# Review of minibinder designs against a PRC-barrel domain-containing protein

The target is a PRC-barrel domain-containing protein, possibly represented here by a single domain. Its site consists of isoleucine-rich strands bordered by helices and loops. An 89-residue minibinder pairs one strand with the target's backbone and sets two helices alongside it.

Target sequence: MERLSLKNTLLGIDIIQNGRLVAMDLNENQILGLVNDKMAKIIVTPIGGQGYIFGRGNQQLSPNVIKKVGVENVIVIATQNKLSSLKREPLLVDTGDTEVDNMLRGYMSVVTGYREKMIYMVV

Starting binder sequence: SSNINPIAQIVLKYESKEELKNSLKIGFGMAGLEGLPEEVFEFLASLAEIKDEEEAERLFKEKFGKELEEKDYDVDGIFELFYKLTKNN

Predicted starting complex, target first:
């Protein structure tokens, strides 16, 4: 089985605990159960050519998950190649919950790890 | 084990420097930074014990700042990702 091929066509949410990958491809309820009463960070990368950080292919990171983790614990990262493909367009959110979308909107630094520092508007 | 490149990860609590180092390597991998030298991750993990964030950043830049800048890394961004992954809110 070519799991990399399946991963390229299916989007999954992974859980890292104690420096190890302990769960893969979780649904919303499984995620909610794991982050309950625990400090957690959400690390996301922009998805597709339009640059959605939420709401396209990662719907398991639901408004309830985002609220439970806290928007201040959302970290956006991307490779330089990914950012170049976005051509300086804003990042997008569409969680399905207007309140959570509004909490995510505003300026956000995108971590790339290379010399070019990137701050993006999230709309 | 198979290598899966997720579009999102949830990072939970770590209990040791080794666990933190491994979490940093996984999280940095999403930005294509998994190739940083092992000693960078080891040093960052040791900095988590320093309560004064400005002092930890100074120490990181003193030890690795020039080397990483010469290789075109964003040293501020690397420390920022480390800080965001380890900050208790």
């Amino acid at each position: 089985m070519e799991r990399l091929s399946l991963k390229n066509t299916l989007l999954g949410i992974d859980i890292i605990q104690n420096g190890r990958l302990v769960a893969m491809d979780l649904n919303e309820n499984q995620i909610l159960g794991l982050v309950n009463d625990k400090m957690a960070k959400i690390i996301v990368t922009p998805i597709g050519g339009q640059g959605y950080i939420f709401g396209r292919g990662n719907q398991q990171l639901s408004p309830n998950v985002i609220k439970k983790v806290g928007v201040e614990n959302v970290i956006v990262i991307a490779t330089q190649n990914k950012l170049s493909s976005l051509k300086r367009e804003p990042l997008l959110v569409d969680t399905g919950d207007t309140e959570v979308d509004n909490m995510l909107r505003g300026y956000m630094s995108v971590v790339t790890g290379y010399r070019e520092k990137m701050i993006y508007m999230v709309v | 084990s198979s290598n899966i490149n997720p579009i999102a990860q949830i990072v939970l609590k770590y209990e040791s420097k080794e666990e933190l180092k491994n979490s940093l390597k996984i999280g940095f991998g999403m930005a294509g930074l998994e190739g940083l030298p092992e000693e960078v991750f080891e040093f960052l993990a040791s900095l988590a014990e320093i309560k004064d964030e400005e002092e930890a950043e100074r120490l990181f830049k003193e030890k690795f700042g020039k080397e990483l800048e010469e290789k075109d890394y964003d040293v501020d961004g690397i420390f920022e990702l480390f800080y965001k992954l380890t900050k208790n809110n």

All structures and binding effects here, however plausible, are computed predictions and not measurements. Each design is made from, and compared with, the baseline: the best binder so far, initially the starting sequence.

1. Q9L changes binder Gln9, a strand residue whose backbone hydrogen-bonds to target Ile43. Predicted binding strength is higher than for the baseline, and the mutation is carried forward. Leucine keeps that bond and adds contact with target Asp14, Ile16 and Ile43, probably covering the two isoleucines better than a polar amide can.

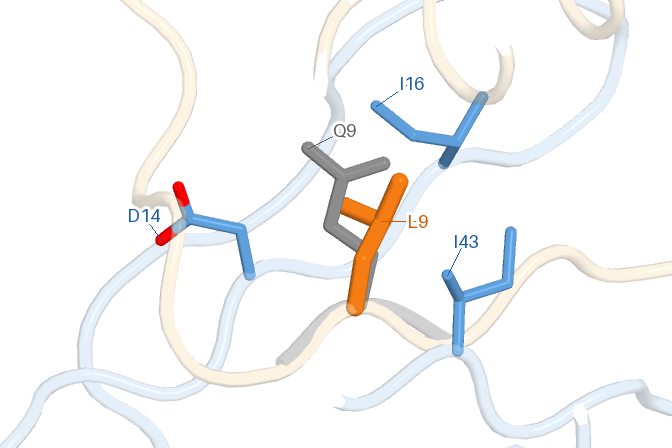
Q9L beside target Asp14, Ile16 and Ile43, with the old side chain gray, the new one orange and target residues blue. Each close-up shows one of several predicted models, with close polar atoms joined by dashes; the text goes by what most predictions agree on, which may be fewer bonds.

2. E19L replaces binder Glu19, which rests against target Asn18 from the first helix. This variant is modelled as a weaker binder than the baseline. Leucine touches the same asparagine, so that contact does not explain the loss, though this polar loop may suit glutamate better.

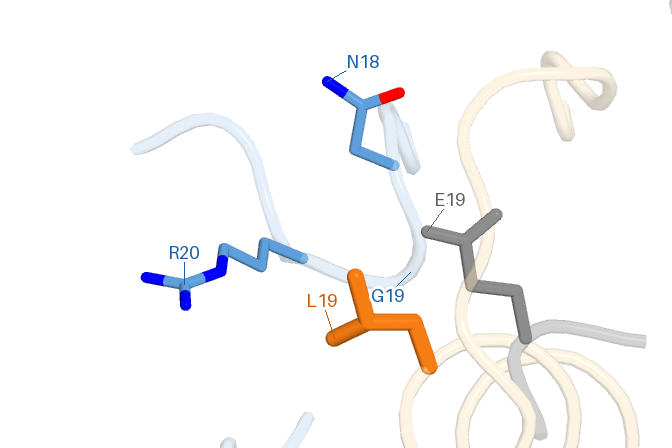
E19L near target Asn18, Gly19 and Arg20.

3. D74N+K84G alters binder Asp74, a loop residue against target Gly113 and Tyr114, and binder Lys84, which meets target Lys41, Ile75 and Ser109 from the fourth helix. The computed call is that binding is about flat, so the baseline stands. Asparagine adds a hydrogen bond to the backbone of target Thr112, while glycine keeps only the backbone bond to Lys41. The effects may cancel, or both may be small.

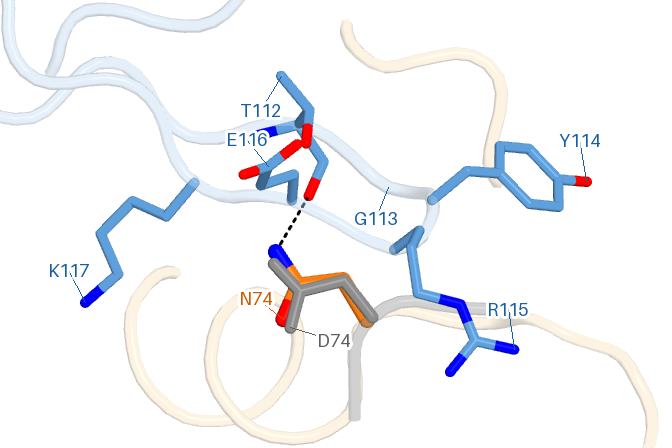
D74N beside the target loop from Thr112 to Lys117.

4. V11R replaces binder Val11, a strand residue that pairs with the backbone of target Lys41 and leans on Ile43. Relative to the baseline, it is expected to bind far worse. No reliable bound arrangement emerges. A long, charged side chain probably fits poorly where valine meets a hydrophobic strand surface.

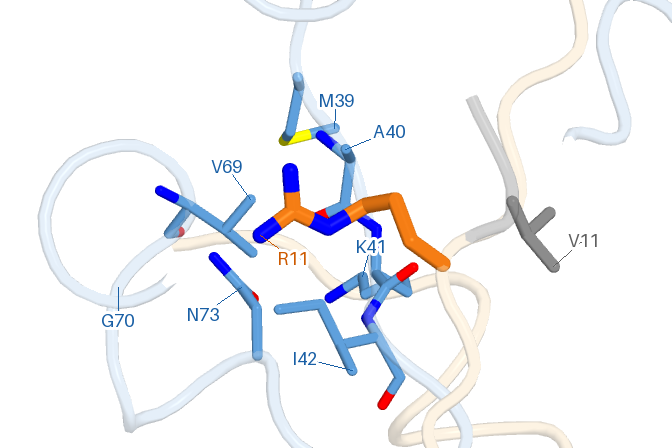
V11R laid onto the baseline's pose, near target Met39, Lys41 and Val69.

5. I7N+D74Y changes two binder loop residues: Ile7, which touches target Leu11 and Ile47 and pairs with Thr45, and Asp74, beside target Gly113 and Tyr114. Of the two designs, the better predicted binder is the variant by a wide margin, and it becomes the baseline. Asparagine keeps the pairing and lies against target Thr45, while tyrosine extends along the target loop from Gly113 to Lys117. That broader coverage may help, but neither mutation is tested alone.

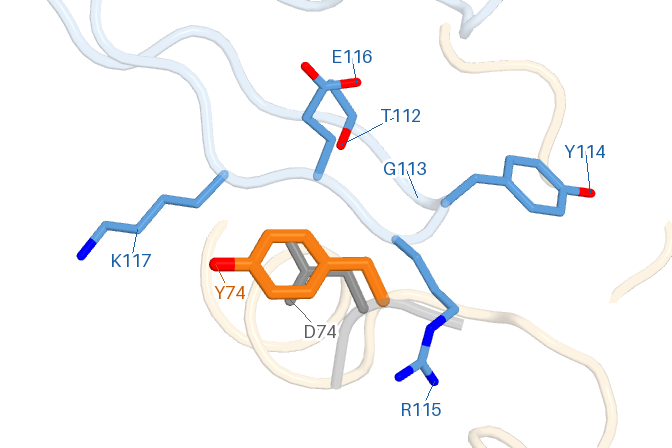
D74Y with target residues Thr112 through Lys117.

6. L9H+E19H replaces binder Leu9, which contacts target Asp14, Ile16 and Ile43, and binder Glu19, next to target Asn18 and Gly19. With both histidines in place, the binder is predicted to hold the target much more loosely. The pose shifts: binder His9 exchanges target Ile16 for Leu6, and binder His19 loses target Gly19. Reduced hydrophobic cover at position 9 would agree with design 1, though either mutation could be responsible.

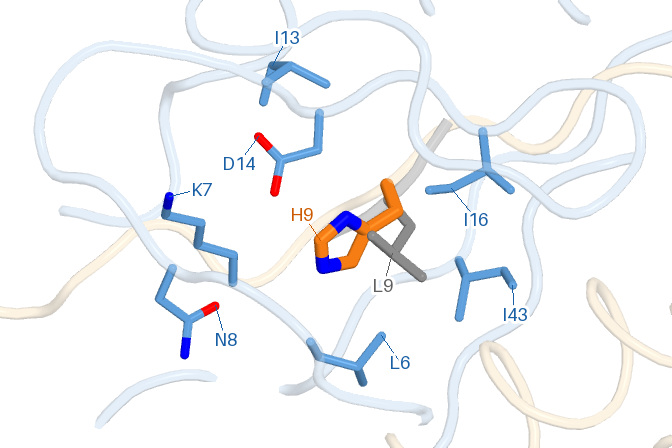
L9H among target Leu6, Asp14, Ile16 and Ile43.

7. P6D+E19Y changes binder Pro6, a loop residue grazing target Thr45 and Ile47, and binder Glu19, beside target Asn18 and Gly19. Computed binding strength is far lower than for the baseline. Tyrosine hydrogen-bonds to target Arg20 and aspartate stays peripheral, but the binder moves, and its Val11 and Leu12 lose contacts. Those losses may outweigh the new bond.

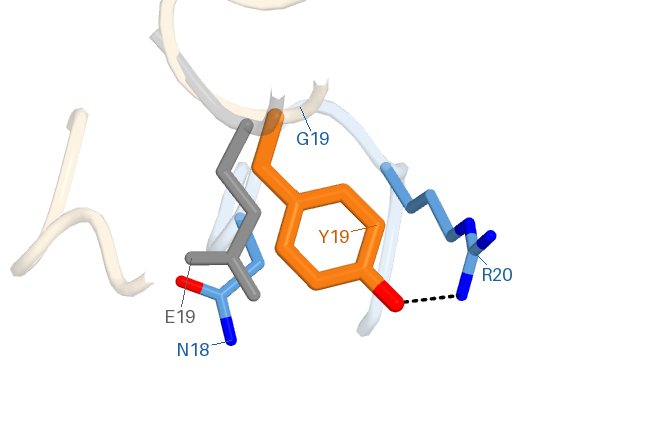
E19Y next to target Asn18, Gly19 and Arg20.

8. L9V+G77A shortens binder Leu9, whose side chain meets target Asp14 and Ile16, and adds a methyl to binder Gly77, which skims target Val111 and Thr112 from the fourth helix. The variant is a weaker predicted binder than the baseline. Alanine reaches target Gly113, while valine touches Ile43 but gives up Asp14 and Ile16. Valine may be too short, although its effect is not isolated.

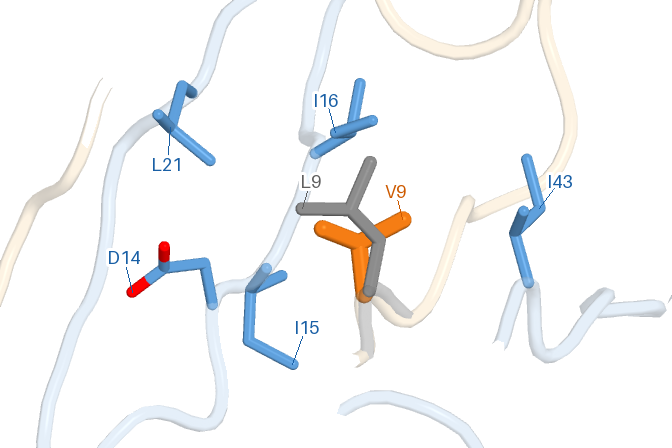
L9V with target Asp14, Ile16 and Ile43.

9. G27V+Y74N alters binder Gly27, in the first helix and scarcely touching target Ile16, Ile43 and Ile77, and binder Tyr74, which spans target Gly113 to Lys117. The prediction is that binding is up, and both mutations join the baseline. Valine settles against target Ile43, plausibly filling a hydrophobic gap. Asparagine covers less of the target loop but hydrogen-bonds to the Thr112 backbone. Either or both could supply the gain.

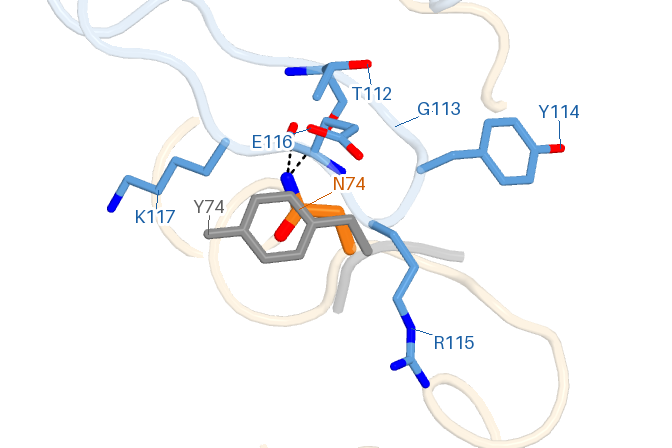
Y74N along target Thr112 to Lys117.

10. I10W enlarges binder Ile10, a strand residue that contacts target Ile13, Val35 and Leu61 and pairs with Asp14 and Ile16. Relative to the baseline, it is expected to bind about the same, and it is not kept. Tryptophan instead meets target Ile16, Lys41 and Ile43, and binder Pro6 takes over the pairing with target Thr45. The strand appears to slip by one residue into a comparable arrangement.

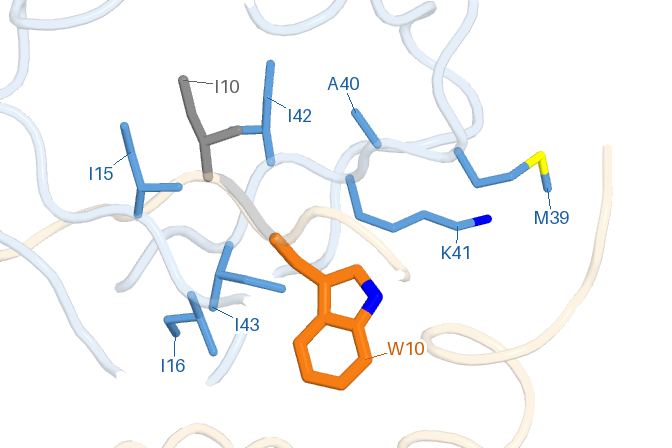
I10W near target Ile16, Lys41 and Ile43.

11. K13E+N22F replaces binder Lys13, in a loop against target Met39, and binder Asn22, in the first helix against target Gly19. Of the two designs, the better modelled binder is the baseline. Glutamate meets target Lys38, and phenylalanine spreads over Ile16, Gly19 and Arg20. Binder Ile10 and Val11 lose hydrophobic contacts, which may cost more than the ring adds.

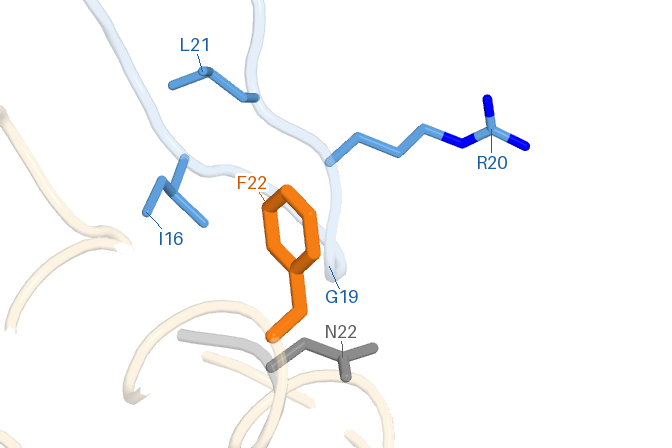
N22F beside target Ile16, Gly19, Arg20 and Leu21.

12. I10H+N74W changes binder Ile10, nestled among target Ile13, Val35 and Leu61, and binder Asn74, which engages target Thr112 to Arg115. With this pair, the binder is expected to bind more loosely. Tryptophan covers the target loop as tyrosine did but lacks the Thr112 bond, and histidine moves to target Lys41 and Ile43 in a shifted pose. Histidine may suit that surface less than the tryptophan of design 10, though position 74 could also contribute.

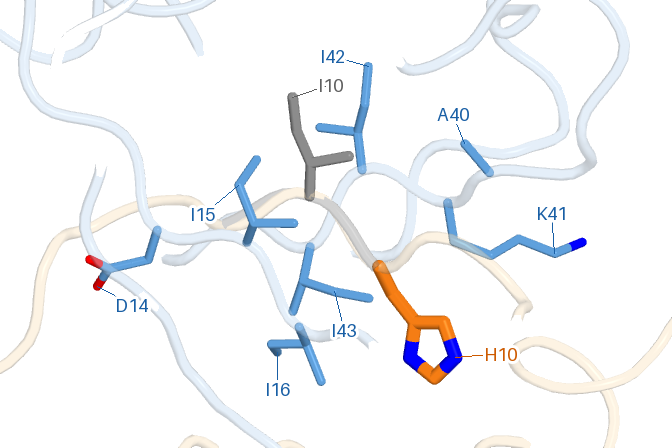
I10H with target Ile16, Lys41 and Ile43.

13. L85E+K87M replaces binder Leu85, on the fourth helix against target Ile75, and binder Lys87, a loop residue whose backbone bonds to target Lys41. Predicted binding strength is lower than for the baseline. Methionine preserves the bond, but glutamate hardly reaches target Lys41 or Ile75. Lost hydrophobic contact is a plausible cause, though the mutations are not separated.

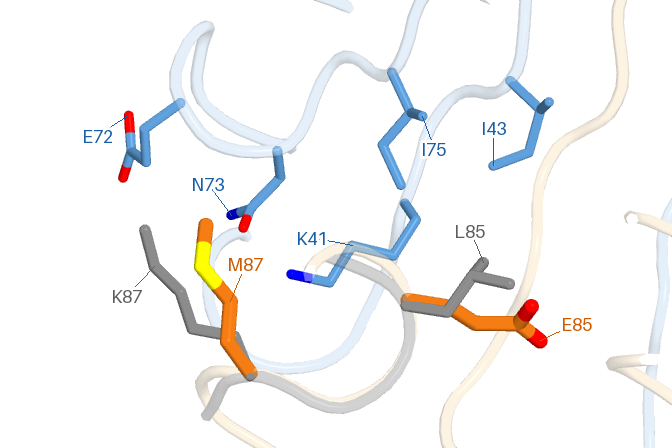
L85E+K87M near target Lys41, Asn73 and Ile75.

14. L12Y changes binder Leu12, just past the strand, which touches target Ile15, Gln17 and Leu34 and pairs with Ile16. This variant is modelled as a much weaker binder than the baseline. Tyrosine leaves target Ile15 and Leu34 for Val35, Met39 and Ala40, and hydrogen-bonds to Asn36. Binder Ile10 and Val11 also lose contacts, suggesting that the ring fits leucine's space poorly and disturbs its neighbours.

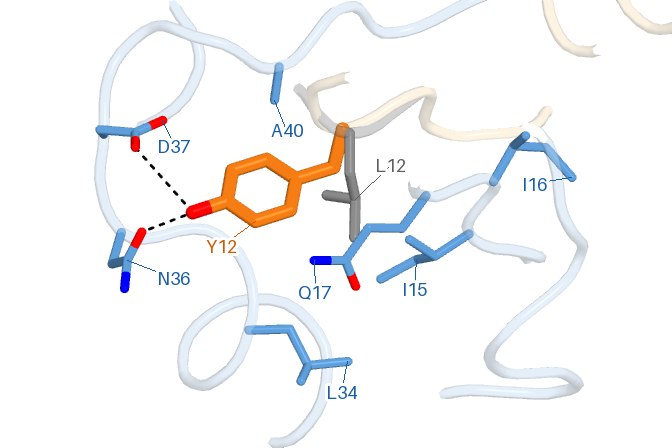
L12Y among target Ile15, Gln17, Leu34 and Asn36.

15. I26E+A31V alters two residues of the binder's first helix: Ile26, which covers target Ile16, Arg20 and Leu21, and Ala31, which abuts target Ile77. The computed call is that binding is sharply down. The binder cannot be placed with confidence, so its new contacts are unknown. Charge against a hydrophobic patch, crowding by valine, or both could be responsible.

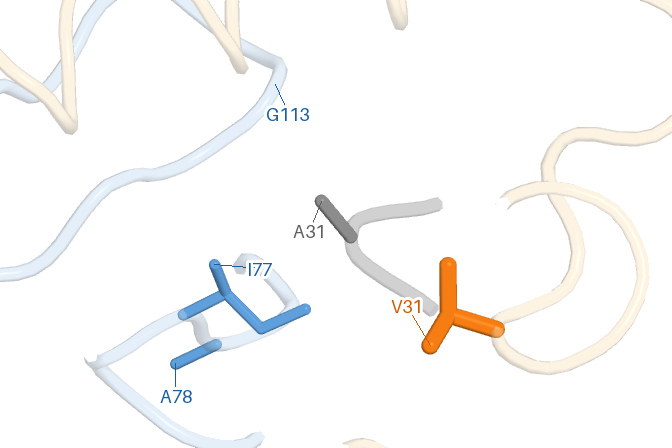
A31V laid onto the baseline's pose, near target Ile77, Ala78 and Gly113.

16. I10D+D72G replaces binder Ile10, against target Ile13, Val35 and Leu61, and binder Asp72, a loop residue salt-bridged to target Arg115. Relative to the baseline, the variant is predicted to bind far worse. The pose changes, aspartate lies by target Ile16 and pairs with Lys41, and glycine only brushes Tyr114. Charging a hydrophobic position and removing a salt bridge may both be costly.

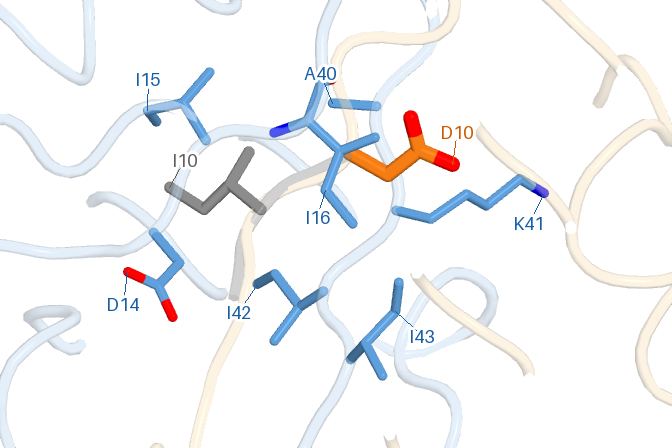
I10D beside target Ile16, Lys41 and Ile43.

17. V27W enlarges binder Val27, which sits against target Ile43. Of the two designs, the baseline is by far the better predicted binder. Tryptophan touches the same isoleucine and no contacts are lost, leaving the drop unexplained by contacts alone. The ring may be too bulky for the space between helix and target.

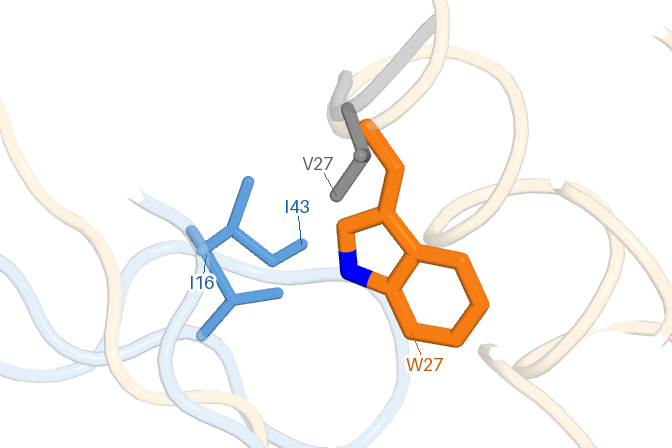
V27W with target Ile16 and Ile43.

18. V27Y replaces the same binder valine beside target Ile43. With tyrosine there, the binder is expected to bind more loosely than the baseline. The ring reaches target Ile43, Ile75 and Ile77, while binder Leu85 loses its contact with Ile75. Crowding again seems plausible, with a smaller penalty than for the larger tryptophan.

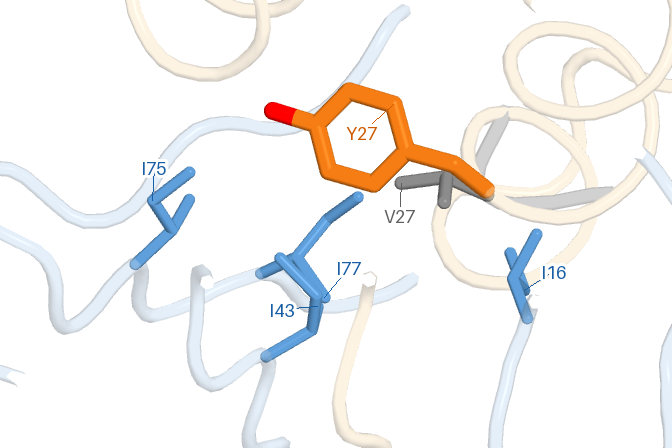
V27Y among target Ile16, Ile43, Ile75 and Ile77.

The best design overall is design 9, which differs from the start by I7N+Q9L+G27V+D74N. Its predicted binding is far better than the starting binder's, and its interface is modelled with confidence.

Final binder sequence: SSNINPNALIVLKYESKEELKNSLKIVFGMAGLEGLPEEVFEFLASLAEIKDEEEAERLFKEKFGKELEEKDYNVDGIFELFYKLTKNN

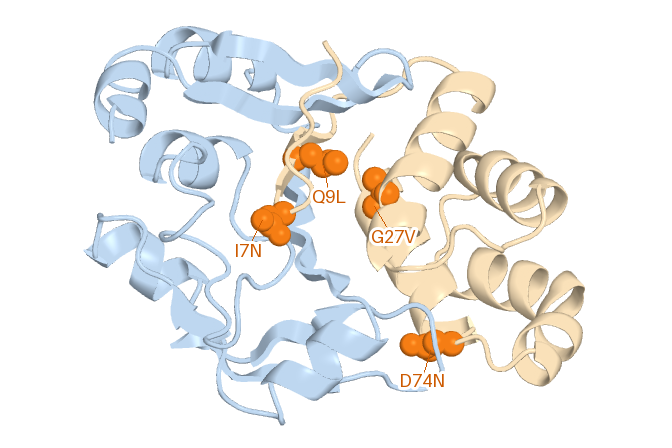
The final complex, with the target pale blue, the binder pale orange and side chains that differ from the start as orange spheres.

The predictions favor a hydrophobic binder segment, Leu9 to Leu12, whose backbone pairs with target Asp14 and Ile16 on one side and Lys41 and Ile43 on the other. Leucine beats glutamine at binder position 9, valine is strongly preferred to arginine at 11, and leucine to tyrosine at 12. Position 10 accepts isoleucine or, with altered pairing, tryptophan; histidine and aspartate appear only in double mutants with weaker predicted binding.

On the binder's helices, the predictions favor aliphatic side chains over the target's isoleucines: Ile26, Val27, Ala31 and Leu85. Aromatic rings at 27 are disfavored, as are the double mutants that put glutamate at 26 or 85. At the edges, the favored binder is polar, with Glu19 beside target Asn18, Asp72 bridging to target Arg115, and Asn74 bonding to the backbone of target Thr112 and Gly113, although only Glu19 is tested alone. Extra bulk that gains new contacts at the expense of the strand's hydrophobic ones is generally best avoided.